# Shaping a nanobody against a dioxygenase beta subunit

Our starting design is a 114-residue nanobody that sits against the beta subunit of a Burkholderiaceae aromatic-ring-hydroxylating dioxygenase, using all three CDR loops and part of its framework. Every structure and outcome here comes from a structural model: plausible, but untested by experiment.

Target: MADRPPILASSEAPDIREVESFLRHEVDLLDKRQFDDWVGLFDLDGYYWAPATPDQESPLTQVSIFYDDRALMTQRISRLKHERIHSQIPHARTVHSVTNAVVSRFDSHAGLVTVCSKFLMAEYRPSVPEGIERLFAGDYVHELVRSEMGFIIKSKKATLINCDSTFSPLALYF

Starting nanobody: QVQLVETGGGLVQPGGSLRLSCTASGFTVSDYAMTWYRQAPGKQRELVAVILSRDGSPNYTDSVRGRFTISRDNTKNMVYLQMNSLKPEDTAVYYCNVLGSSSWGQGTQVTVSS

Structure prediction before any mutation:
């Protein structure tokens, strides 16, 4: 396992522009299919959670769309990297837009920053004779800790506006 | 109903060993990443170890790596923390939890002193 960067305690909340830059970087890694680097943003106890209902309080109360620790994230990105490897059809492409970031909580003793934001993600899946486009929208909640090299993700929550609907197969992260 | 009970703490001399146990009910421990955290007086709760849900891969903070071992027994629905080469700095209340849960049990006190 790669070395964990040190977590820095701080008496002041981070600059929102620095937070916004990090959020843009995070989703850019997904859009550029740099999945190993993306998983690397998560702490040892980091996890990704997409609840199955708007008011789901815990991954324990019901099955989620995603509830991935680092091992499961690694498995899923392995499948994403090798999707369509046996076909002539190109990989799916995505673009994320992250807006309206707000620091909703700051714990100066833990260095823990809770950030709420909105996202839109367009997905294009090439196919023959015609590709399929999907649009996903919702809320992010990131729990971040400060490090010397930026931020470390303790948790990422992605709540889709239609999270309680039936989805066609998902081969992506939001 | 989900419940986690930590046991096995106690007073031990530096260099000694303890094994903490976490008994889970209401869910299957192998379906989730399970964690140990600790909190020393006047300090924030900190991660000690995690055991991942699918493959049982363990990970540790640097201060305990090589000295502590997290494990689980799926037949008994339990999680363990074997603590060796204990130091006074390891004195804390130790908590077991499901990764991502904000519901904490009572914990178990570990005190390392002469």

We number each chain sequentially, without an antibody numbering scheme. In CDR1, Y32 rests on target L60 and Y67, and A33 on target D69. In CDR2, S53 hydrogen-bonds to target D69, and R54 to the helix residue Q75. CDR3 lies against target D45, Y47, L60 and Y67, while framework Y37 hydrogen-bonds to target D45. Substitutions are always in the nanobody, and each round builds on the running best.

## Round 1

We begin with S53->N/D55->V/N59->I. S53 hydrogen-bonds to target D69 through backbone and side chain, D55 grazes target A71, and N59 rests on target L44. Together, the substitutions are predicted to weaken binding sharply. The model finds no reliable pose, perhaps because asparagine cannot reproduce serine's bonding geometry.

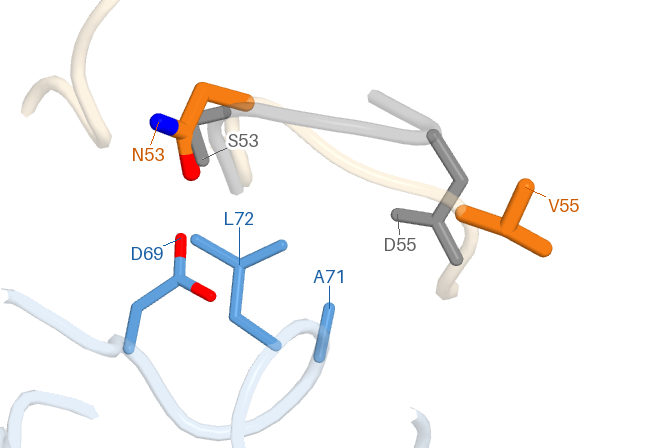
S53->N/D55->V, overlaid on the earlier pose near target D69, A71 and L72, with old side chains gray, new ones orange and target residues blue. Throughout, dashed lines are the polar contacts of just the one model drawn; the text follows the consensus of the predictions, so the two can differ.

## Round 2

Next comes A33->N/R54->V/N59->D. A33 touches target D69, R54 lies along target L72 and bonds to Q75, and N59 meets target L44. This set is predicted to be very harmful, and placement becomes uncertain. Valine lacks arginine's reach and hydrogen-bond donors, and the charge change may suit this acidic patch poorly.

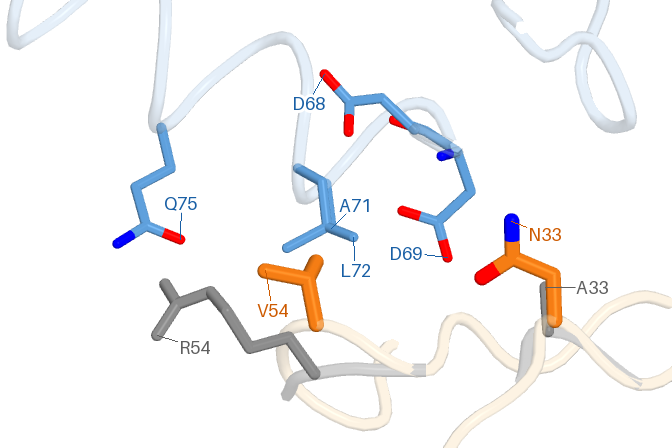
A33->N/R54->V, overlaid on the earlier pose near target D69, L72 and Q75.

## Round 3

L52->I/R54->I/D55->E alters CDR2, where L52 contacts target D69 and A71, R54 reaches L72 and Q75, and D55 skims A71. The predicted effect is strongly deleterious. With no dependable pose, we can only suspect the loss of arginine's bond to Q75.

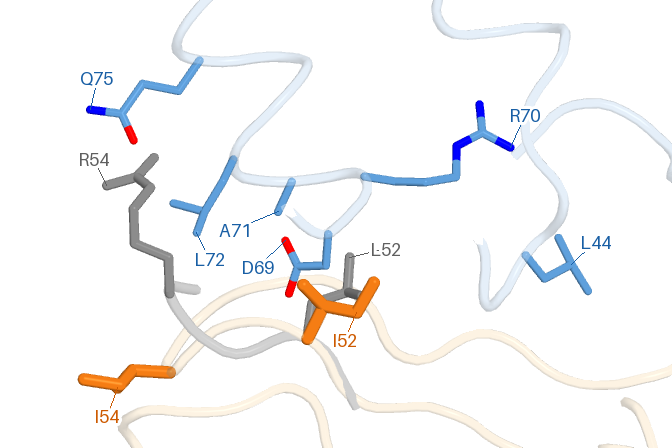
L52->I/R54->I, overlaid on the earlier pose near target D69, A71, L72 and Q75.

## Round 4

In A33->G/S53->D/G100->Y, the first two positions contact target D69, while G100 brushes target Y47. Binding is predicted to diminish greatly. The nanobody has no clear placement, plausibly because an aspartate at 53 repels D69.

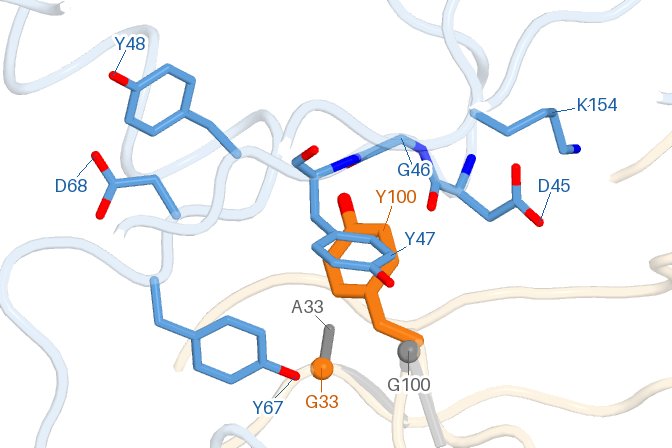
A33->G/G100->Y, overlaid on the earlier pose near target D45, Y47 and Y67.

## Round 5

L52->D/S53->E replaces the leucine against target D69 and A71 and the serine bonded to D69. The pair is predicted to be highly deleterious. No convincing complex emerges, and crowding carboxylates around D69 is a likely cause.

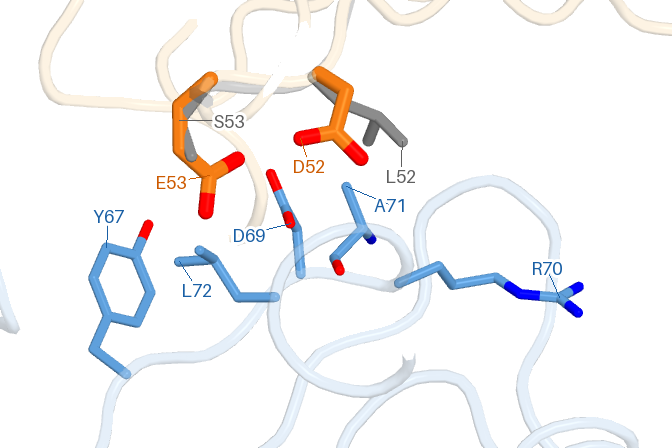
L52->D/S53->E, overlaid on the earlier pose near target D69, A71 and L72.

## Round 6

Now take A33->Y/R54->N/G100->W, at positions touching target D69, L72 and Q75, and, lightly, Y47. A large weakening of binding is predicted. The pose is unresolved; the rings may not fit, or asparagine may fall short of Q75.

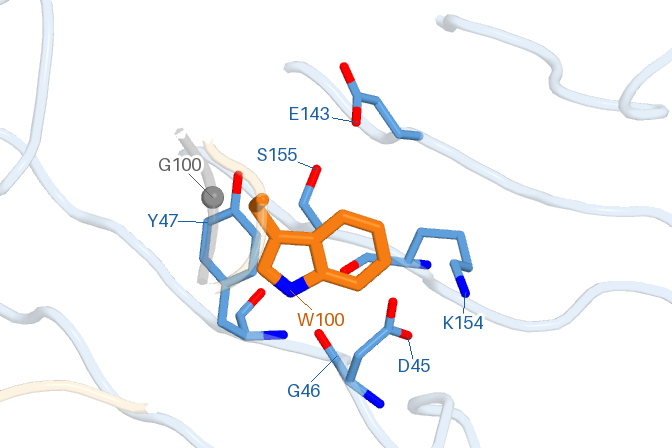
G100->W, overlaid on the earlier pose near target D45, Y47 and K154.

## Round 7

Y32->K/L52->S exchanges the tyrosine on target L60 and Y67 and the leucine on target D69 and A71. This pair is predicted to strengthen binding, and it becomes the running best.

K32 keeps the contact with L60 but not Y67. S52 hydrogen-bonds to D69, while nanobody N59 leaves target L44. A hydroxyl may suit D69 better than leucine does, and lysine may complement the nearby acids, but we cannot divide the credit.

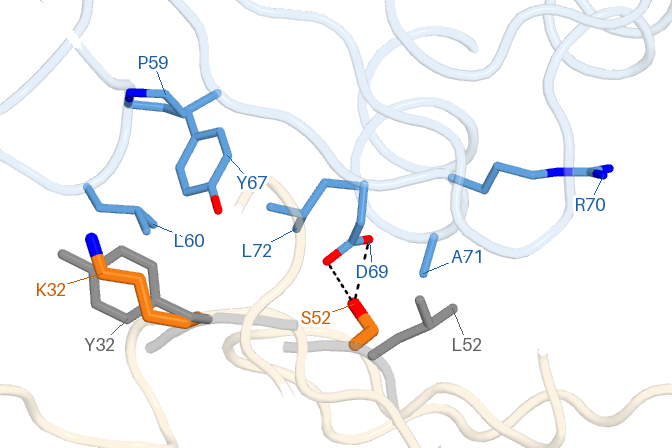
Y32->K/L52->S near target L60, Y67, D69 and A71.

## Round 8

With K32 and S52 carried forward, we try L99->T/G100->Y. L99 lies against target D45, Y47 and D69, its backbone bonded to Y67; G100 just reaches Y47. The change is predicted to be severely harmful. No pose is trustworthy, possibly because a branched residue and a bulky ring hinder the backbone's approach.

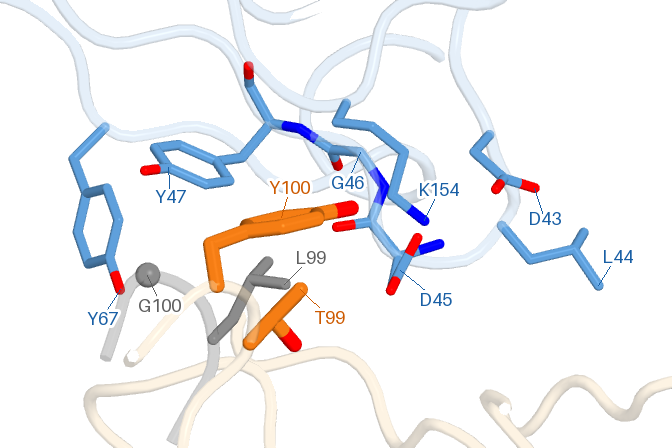
L99->T/G100->Y, overlaid on the earlier pose near target D45, Y47 and Y67.

## Round 9

A33->I/S53->L changes two small residues that contact target D69. The model predicts greatly diminished binding and cannot settle the complex. Larger hydrophobic groups would probably crowd the carboxylate while removing its hydroxyl partner at 53.

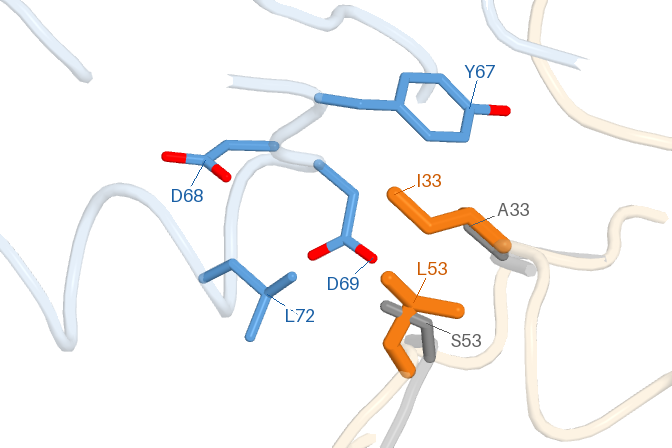
A33->I/S53->L, overlaid on the earlier pose near target Y67, D69 and L72.

## Round 10

S52->K/S53->G replaces both serines that hydrogen-bond to target D69. This is predicted to be strongly deleterious, leaving the pose in doubt. A nearby positive charge apparently does not make up for the lost hydroxyls.

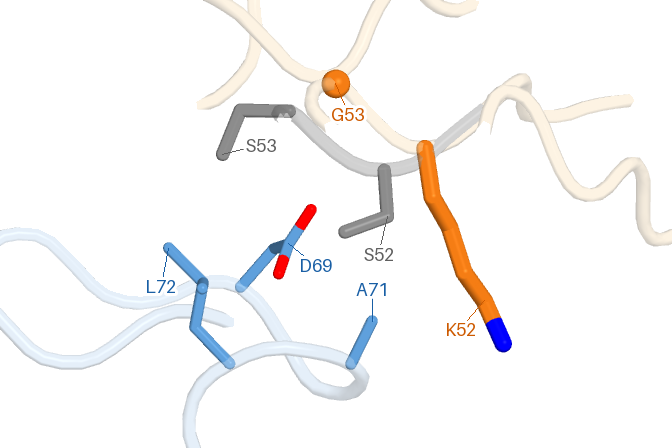
S52->K/S53->G near target D69, A71 and L72.

## Round 11

Consider T28->D/A33->S/L99->G. T28 has no steady target contact, A33 touches target D69, and L99 meets target D45, Y47, Y67 and D69. The combination is predicted to weaken binding greatly. There is no reliable pose to tell us whether the added acid, the added hydroxyl or the missing leucine matters.

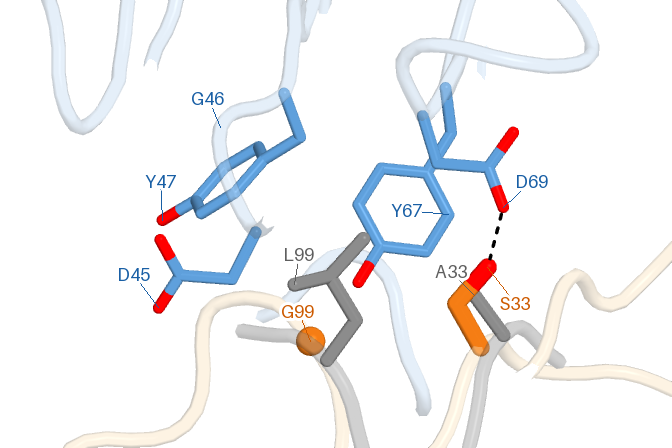
A33->S/L99->G near target D45, Y47, Y67 and D69.

## Round 12

L99->V/G100->V revisits the leucine whose backbone bonds to target Y67 and the glycine grazing target Y47. The prediction is again very harmful.

This time we can inspect a pose. V99 retains only Y47, while V100 contacts target Y47, P59, L60 and Y67. Nanobody V50 gains target D45, but S52 loses its bond to D69. The extra packing seems not to repay the lost hydrogen bonds, including the backbone bond to Y67.

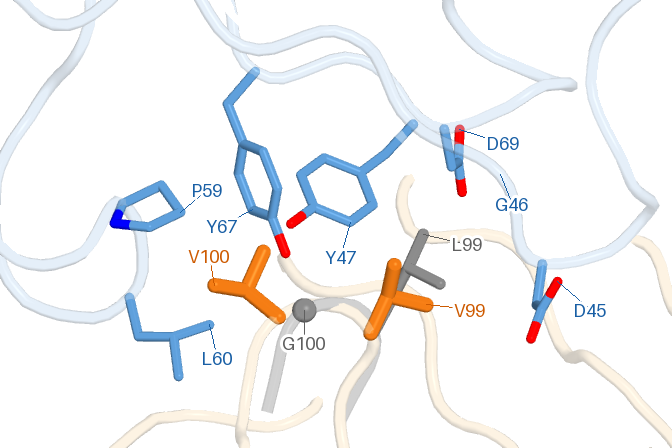
L99->V/G100->V near target Y47, P59, L60 and Y67.

## Round 13

S52->V/S53->H/G100->L changes the serines on target D69 and the glycine beside target Y47. Predicted binding diminishes steeply, with no credible placement. Every substitution adds bulk, so crowding is a reasonable guess.

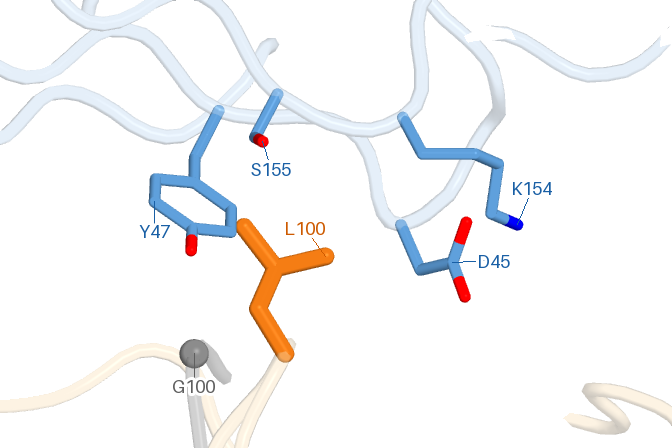
G100->L, overlaid on the earlier pose near target D45, Y47 and K154.

## Round 14

In S52->R/S101->T, the first serine bonds to target D69 and the second brushes target L60. The result is predicted to be highly deleterious, and the pose is uncertain. Although arginine complements D69 in charge, it may be too long for this spot.

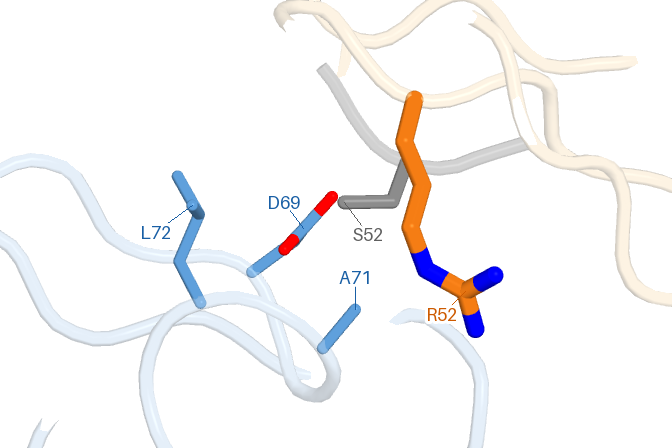
S52->R near target D69, A71 and L72.

## Round 15

V29->I/L99->G/S102->G changes two residues without steady target contacts, plus the leucine against target D45, Y47 and D69 whose backbone bonds to Y67. These substitutions are predicted to boost binding greatly, giving a new running best.

The pose shifts. G99 keeps the backbone bond to Y67, while I29 and G102 still make no steady contact. Nanobody V2 and F27 now reach target L60, and Y37 packs against target D45, though S52 loses its bond to D69. A slimmer, more flexible CDR3 may let the nanobody settle closer. Yet L99->G also appears in round 11, so its effect may depend on its companions, or be outweighed there by them.

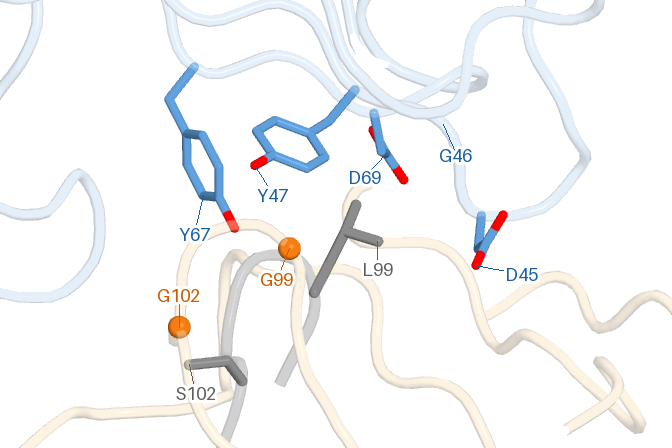
L99->G/S102->G near target D45, Y47, Y67 and D69.

## What this target wants

The best design overall carries V29->I/Y32->K/L52->S/L99->G/S102->G. It is predicted to bind far more strongly than the start, with a confidently modelled interface.

Final nanobody: QVQLVETGGGLVQPGGSLRLSCTASGFTISDKAMTWYRQAPGKQRELVAVISSRDGSPNYTDSVRGRFTISRDNTKNMVYLQMNSLKPEDTAVYYCNVGGSGSWGQGTQVTVSS

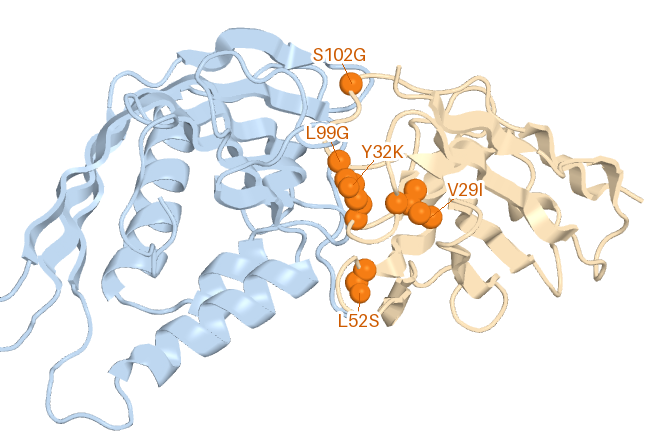
The final complex, with the target pale blue, the nanobody pale orange and side chains that differ from the start as orange spheres.

The predictions favor small residues around target D69: alanine at nanobody 33, serine at 53 for hydrogen bonding, and serine at 52, though its own bond appears dispensable. They favor a long donor, R54, reaching target Q75. In CDR3, G99 and G100 offer backbone hydrogen bonds to target Y67 and Y47.

Around this polar center, nanobody V2, F27, K32 and V98 supply nonpolar surface to target L60, with K32 also touching Y67 in the final pose. Nanobody Y37 bonds to target D45, L47 and V50 cover target L44 and D45, and Q44 bonds to the backbone of target H109.

Since no substitution is tested alone, these preferences remain inferences. The predictions argue against acids or added bulk beside target D69, against shortening nanobody R54, and against large or branched side chains at nanobody position 100.